Substitutions in a nanobody against valyl-tRNA synthetase

Target, valyl-tRNA synthetase from Betaproteobacteria (possibly one domain of it): MTRRAAIILGALLPSLALAHGHPGTIDPASPDAWQYRLCGEMATVAIQALHDRDRGRPMKAYPDNGGPAAAIANAIARRVFEEPQISSPKKAETFGRGYCMERLQKQD

Starting nanobody, numbered sequentially along the chain: EVQLVESGGGLVQAGGSLRLSCVASGITLSNYPMAWYRQPPGNERDWVATILLFSTYYADSVKGRFTVSRDNAKNTLYLQMNSLEPEDTATYYCWDLDGKIWGQGTLVTVSS

Predicted structure:
């Protein structure tokens, strides 16, 4: 079965454009929002990497499983460790979310 | 080759509980985007729950009654279903959100 019930409320942008992380029109429970939500989690990954770097702790590794989430998380953590200009939780958040959005767009 | 195999379905009375399992091969489930869907008899597949790196999300109809989780050591995704209702009767599928692979399904029948 390939049909899915799509629950989309409000001003409807094309569903593919909604999958690119435009939060204002995406149903929060929608399965199509998962990529946007993943990039919210990548902000958390970047903040954790910042705290580890600033405390002199090793970078957390996310085991490679062939999927996009682990690859993106590892790349974000590495970039935070390598880039001293990522120097606050806000900068880390912006970097993590932005990097994730960019990577997922290139996959599409 | 990615394979997803669901189990744990069966007949249960309303108000009862079941835990579904989805065993994965060909991928490692840790930090892997996964979801549960269900298909009621004669209807389309409906989204039930999603698990990402850290966060879980639920359809309104199951929120507070169902919990998605995973056991990385067993490479298994779970759906704990509590306070089951007859409208929860469906074939339940796990779904690889990135690879777009369905499991084969496990039938849950909730009798009144």
């Amino acid at each position: 079965m390939t049909r899915r019930a799509a629950i989309i409320l409000g001003a409807l942008l094309p569903s593919l454009a909604l999958a690119h992380g435009h939060p204002g029109t995406i149903d929060p429970a929608s399965p199509d929002a998962w990529q946007y939500r993943l990039c919210g989690e990548m902000a958390t990954v970047a903040i954790q990497a910042l705290h580890d770097r600033d405390r002199g702790r090793p970078m957390k590794a996310y085991p490679d499983n062939g999927g996009p989430a682990a690859a993106i998380a590892n790349a974000i953590a590495r970039r935070v460790f390598e880039e001293p200009q990522i120097s606050s939780p806000k900068k880390a958040e912006t970097f993590g979310r932005g990097y994730c959005m960019e990577r997922l767009q290139k996959q599409d | 080759e990615v394979q997803l195999v669901e189990s744990g379905g069966g007949l249960v009375q309303a108000g009862g509980s079941l835990r579904l399992s989805c065993v994965a091969s060909g991928i490692t489930l840790s930090n892997y985007p996964m979801a549960w869907y269900r298909q009621p008899p004669g209807n389309e597949r409906d989204w039930v729950a999603t698990i990402l790196l850290f966060s879980t999300y639920y359809a309104d109809s199951v929120k507070g009654r169902f919990t998605v989780s995973r056991d990385n050591a067993k490479n298994t995704l779970y759906l704990q279903m509590n306070s089951l209702e007859p409208e929860d009767t469906a074939t339940y599928y796990c779904w690889d959100l990135d690879g777009k692979i369905w499991g084969q399904g496990t039938l849950v029948t909730v009798s009144s």

All structures and binding effects described here were predicted by computation, and none was measured.

1. Y32->R in CDR1 was predicted to bind more tightly than the starting nanobody. The tyrosine had rested against target G67, whereas the arginine hydrogen-bonded to the backbone of target N65, and the binder's P33 gained contact with target L38. A long, flexible donor probably suited the exposed backbone of this loop. The variant became the running best.

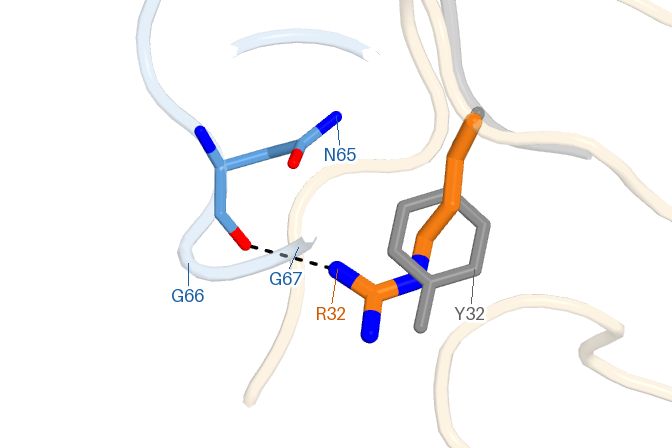
Y32->R beside target N65, G66 and G67, with the old side chain gray, the new one orange and target residues blue. Here and below, any dashes link polar atoms that lie close in one sampled model; the description keeps to bonds found in a majority of the models.

2. L52->Y + F54->Y in CDR2 was expected to hurt badly, and was dropped. Binder L52 had sat against target W34, R37 and E41, and F54 against target E41, V45 and Y62. The variant could not be placed reliably on the target. Larger, more polar side chains may have crowded this helical surface, though neither tyrosine was tested alone.

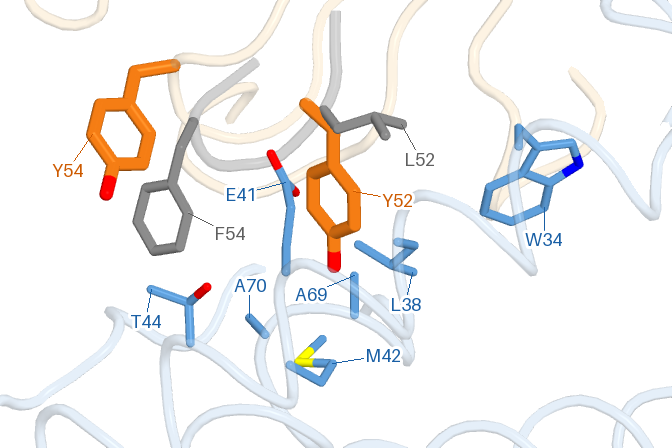
L52->Y + F54->Y laid onto the earlier pose, near target W34, L38, E41 and T44.

3. With S55->H + D98->I, the modelled interaction got weaker. Histidine kept the backbone hydrogen bond to target E41 but lost serine's side-chain bond, while the binder's Y57 picked up a bond to E41. In CDR3, isoleucine touched target W34 and P68, where aspartate had touched G67 and P68. Either substitution could have been responsible, and neither was kept.

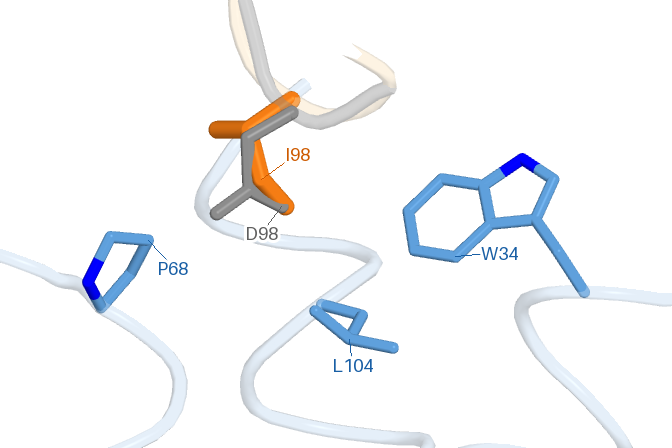
D98->I near target W34, P68 and L104, with the old binder laid onto the new pose.

4. D98->V alone was also expected to be a weaker binder than the running best. Valine stayed against target P68 but lost G67, and the binder's F54 lost touch with target V45. This suggested that a branched hydrophobic residue suited the spot less well than an acid, although the aspartate had formed no salt bridge. D98 stayed.

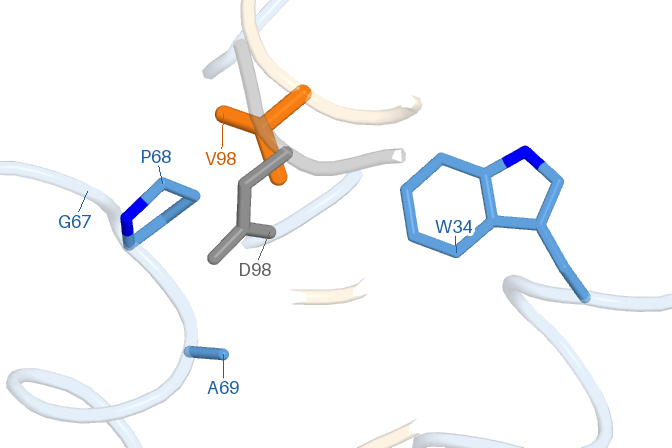
D98->V beside target W34, G67, P68 and A69.

5. N31->W + R32->T + Y57->D was predicted to bind more weakly and was set aside. Tryptophan extended position 31's contact from target Y62 to K60 and P63, threonine still hydrogen-bonded to target N65, and aspartate replaced tyrosine's packing on target R37 with a salt bridge. These attractive-looking contacts did not explain the loss, though an exposed salt bridge often barely repays the cost of displacing water.

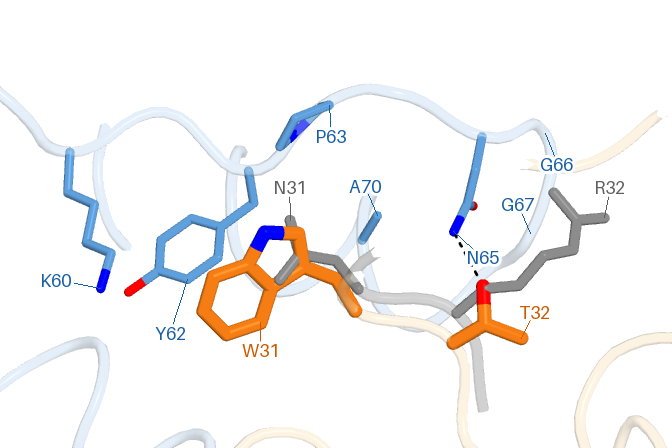
N31->W and R32->T along target K60, Y62, P63 and N65.

6. R32->Q + D98->N was expected to hurt, so the running best stood. The shorter glutamine lost the bond to the target's N65 backbone and only grazed G67 and P68. Asparagine touched target W34 and P68 and hydrogen-bonded to Q107, while binder P33 and L52 lost contact with target L38 and E41, respectively. Both substitutions removed a charge, and their effects could not be separated.

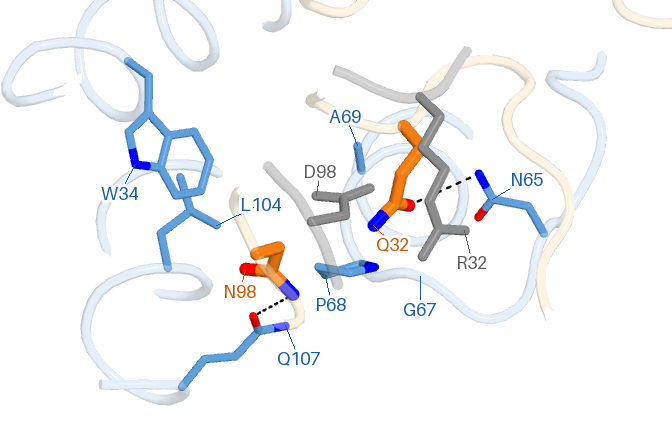
R32->Q + D98->N near target W34, N65, P68 and Q107.

7. S55->G left predicted binding about the same and was not adopted. Glycine lost the hydroxyl's bond to target E41 but kept the backbone bond, and the binder's Y57 bonded to E41 instead. The serine side chain therefore looked dispensable, perhaps because its neighbor could stand in.

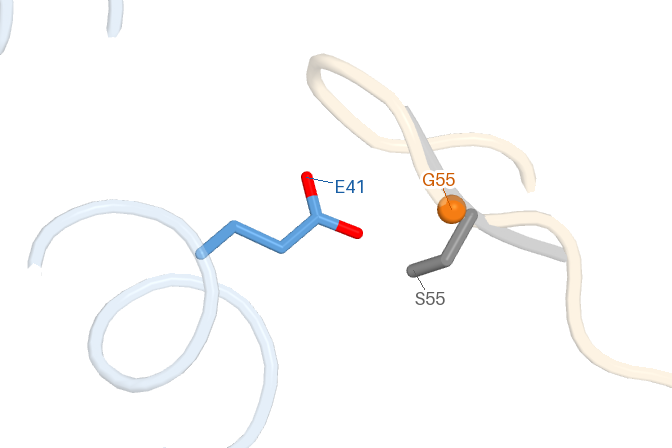
S55->G next to target E41.

8. L53->Y + F54->V was expected to be a far weaker binder and was discarded. Binder L53 had lain against target L38 and M42, and both original residues had made backbone hydrogen bonds to target E41. No dependable binding arrangement emerged for the variant. Enlarging one side chain while shrinking the next may have upset the fit of CDR2.

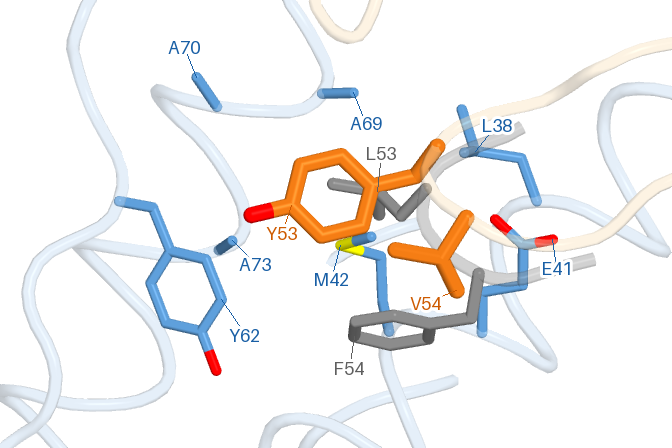
L53->Y + F54->V among target L38, E41, M42 and Y62.

9. For T28->S + S30->I + F54->L, the modelled interaction got stronger. Serine sat closer against target N65 than threonine had, and isoleucine added contact with target P63 while keeping the backbone bond to N65. Leucine stayed on target E41 and exchanged V45 and Y62 for T44. The binder's N31 gained a hydrogen bond to the target's P63 backbone, while R32 lost its bond to N65. A snugger fit of either CDR could have accounted for the gain, and all three substitutions entered the running best.

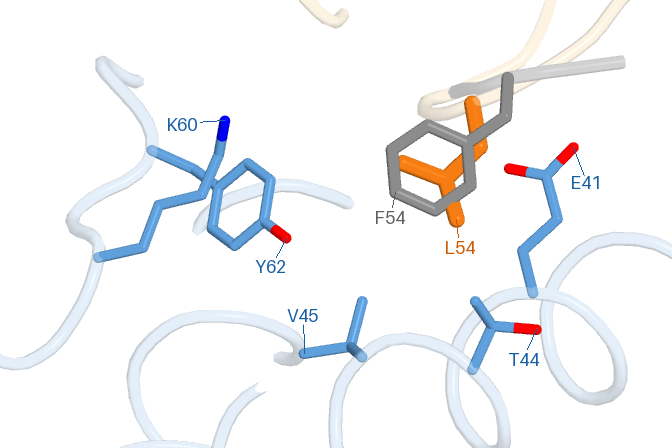
F54->L beside target E41, T44, V45 and Y62.

10. S28->M + Y57->S + D98->E made no clear difference to predicted binding. Methionine touched target N65 much as serine had. Position 57 gave up packing on target R37 and a bond to E41, gaining a hydrogen bond to R37, and the longer glutamate reached the target's A69 backbone. Gains and losses may have cancelled, and the running best was unchanged.

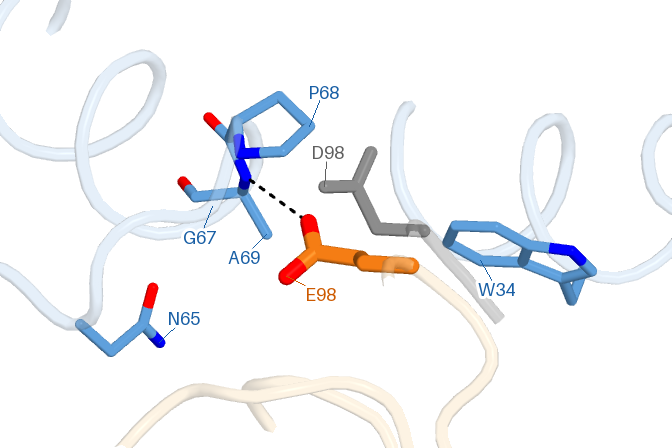
D98->E near target G67, P68 and A69.

11. R32->L + P33->L was predicted to bind much more weakly and was rejected. Position 32 made only glancing contact before and after. Leucine at 33 kept proline's contacts with target W34 and A69 and added L38, while binder S28 lost target N65. The contacts hardly explained so large a drop. Losing proline's backbone constraint was one possibility, and losing arginine's charge another.

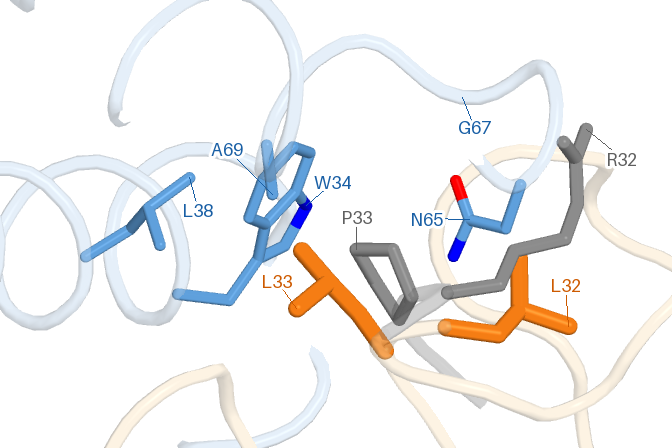
R32->L + P33->L near target W34, L38, N65 and A69.

12. S28->R + N31->V + L52->I was expected to hurt severely and went no further. Arginine only skimmed target P63, D64 and N65, losing serine's closer fit. Valine touched target P63 but could not replace asparagine's hydrogen bond to its backbone. Isoleucine met the same target residues as leucine: W34, R37, L38 and E41. A loosened CDR1 was a plausible cause, but isoleucine's different branching could also have mattered.

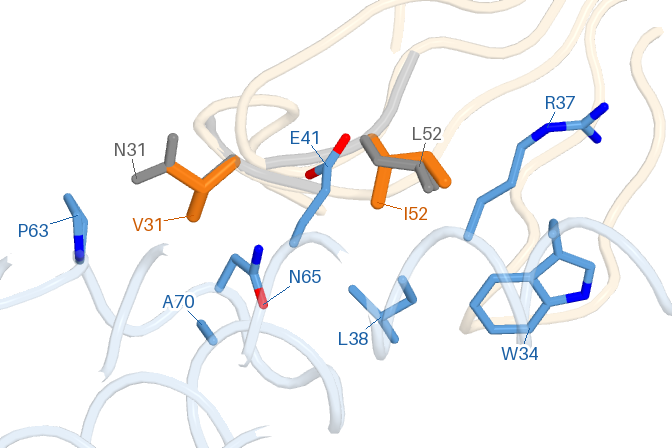
N31->V and L52->I near target W34, R37, E41 and P63, with the old binder laid onto the new pose.

13. With N31->A + L53->H, the modelled interaction got much weaker. Alanine touched target Y62 but lacked the bond to the P63 backbone. Histidine hydrogen-bonded to target Y62 yet lost leucine's contact with M42, and the nanobody shifted on the target. A polar ring in a hydrophobic site and the missing asparagine could both have contributed. Neither substitution was retained.

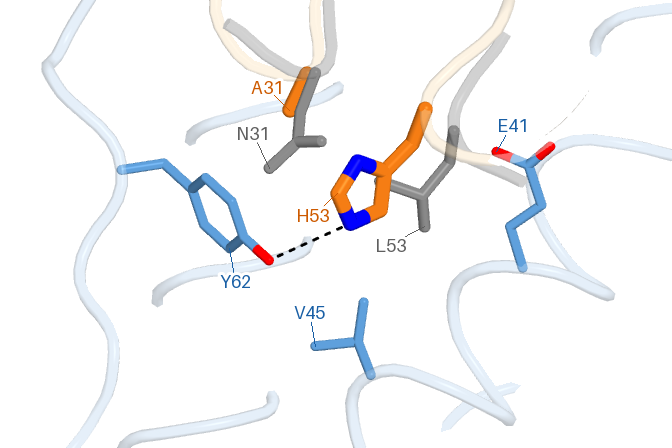
N31->A + L53->H near target E41, V45 and Y62, with the old binder laid onto the new pose.

14. L53->Y + S55->T + D98->E was predicted to bind far more weakly and was dropped. Tyrosine reached beyond leucine's partners, target M42 and Y62, to L38, A69, A70 and A73. Threonine added a side-chain bond to target E41 and glutamate bonded to the A69 backbone, but binder N31 and Y57 lost their bonds to target P63 and E41. Since D98->E had appeared in a neutral variant, the bulky tyrosine was the likelier suspect, with its wider contact perhaps reflecting crowding.

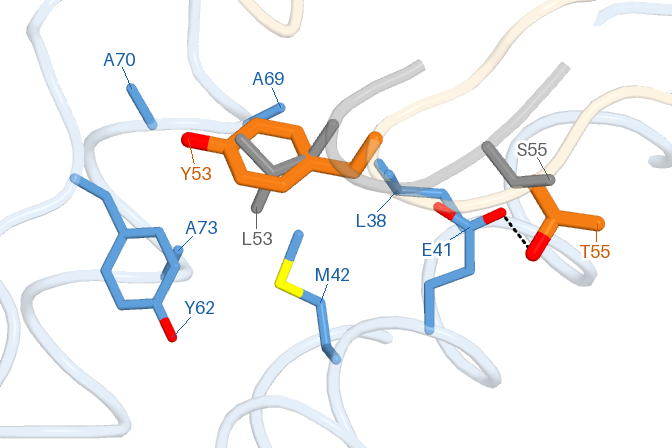
L53->Y and S55->T among target L38, E41, M42, Y62 and A73.

15. L97->P + G99->R in CDR3 was expected to help, and became the running best. Proline lay against target W34, as leucine had, and position 99 made no consistent target contact either way. Elsewhere, binder S55 regained its side-chain bond to target E41, and Y57 switched its hydrogen bond from E41 to the W34 backbone. Adding proline and removing glycine both restrict a backbone, so a better-organized loop may have been responsible.

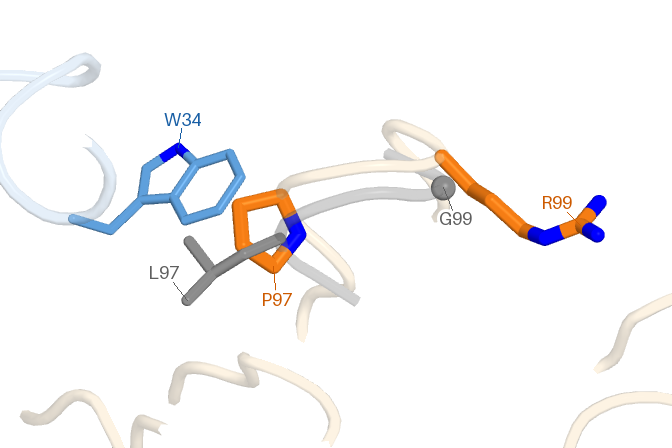
L97->P + G99->R with target W34.

16. L53->S alone was expected to be a much weaker binder, so leucine stayed. It had nestled against target M42 and Y62, and with serine there was no trustworthy model of the complex. Serine could in principle make the same backbone bond to target E41, which pointed to the lost hydrophobic side chain as the cause.

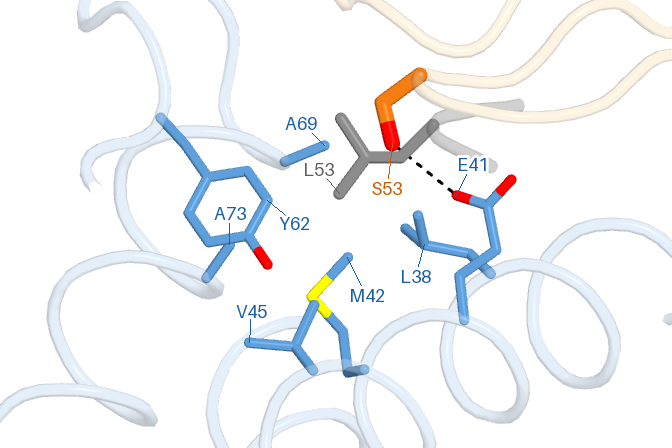
L53->S among target L38, M42, V45 and Y62.

17. P33->L + L53->W was predicted to bind far more weakly and was not kept. The binder's proline had touched target W34 and A69, and its leucine M42 and Y62, but the variant could not be positioned with any certainty. Tryptophan may have been too large for the site, although P33->L had also featured in an earlier large loss.

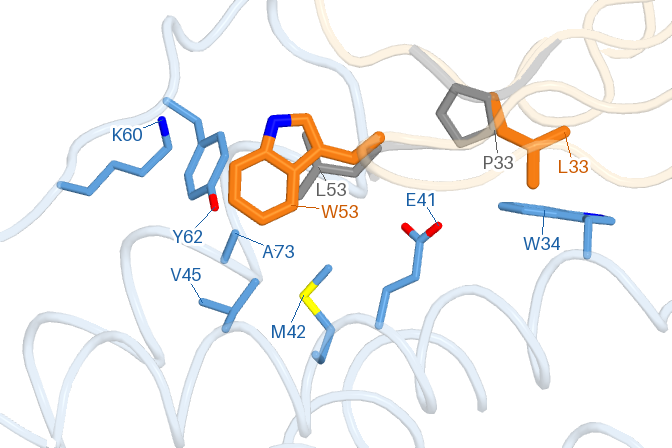
P33->L + L53->W laid onto the earlier pose, near target W34, M42, V45 and Y62.

The best design overall was variant 15, carrying T28->S + S30->I + Y32->R + F54->L + L97->P + G99->R. It was predicted to bind far more tightly than the starting nanobody, with a confidently modelled interface.

Final sequence: EVQLVESGGGLVQAGGSLRLSCVASGISLINRPMAWYRQPPGNERDWVATILLLSTYYADSVKGRFTVSRDNAKNTLYLQMNSLEPEDTATYYCWDPDRKIWGQGTLVTVSS

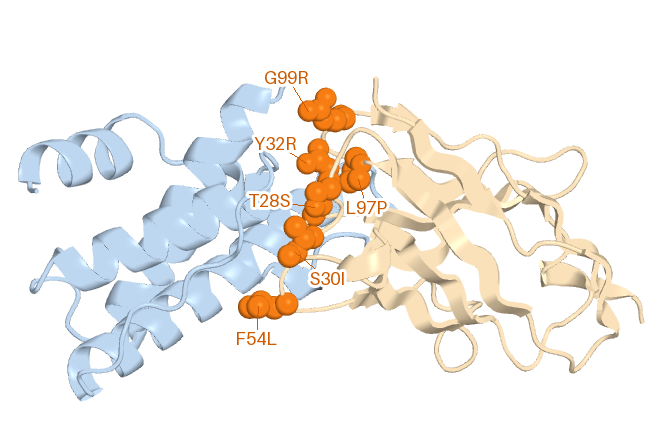
The whole final complex, with the target pale blue, the binder pale orange and side chains that differ from the start as orange spheres.

The predictions favor a binder whose CDR2 backbone at positions 53 to 55 hydrogen-bonds to target E41, with medium-sized aliphatic side chains around it: L52 against target W34 and R37, L53 against M42 and Y62, and L54 against T44 and Y62. The evidence was clearest at 53, where serine alone caused a large predicted loss and every variant with an aromatic ring there also fared badly. The side chain at 55 mattered less.

Along the target's P63 to N65 loop, the models favor a small residue at binder position 28, a hydrophobic one at 30 and a hydrogen-bond donor such as asparagine at 31. Arginine was preferred to tyrosine at 32, although its bond to N65 was absent from the final model. Near target W34, they favor prolines at binder positions 33 and 97, with Y57 against target R37, D98 against P68, and framework W47 against P28 and A29. Most of these preferences came from combined substitutions and remain tentative.

The predictions argue against large rings or polar residues at 53, branched hydrophobic residues at 98, and replacing N31 or P33. They also caution against choosing substitutions just for added contacts, since several variants gained some and were still expected to bind more weakly.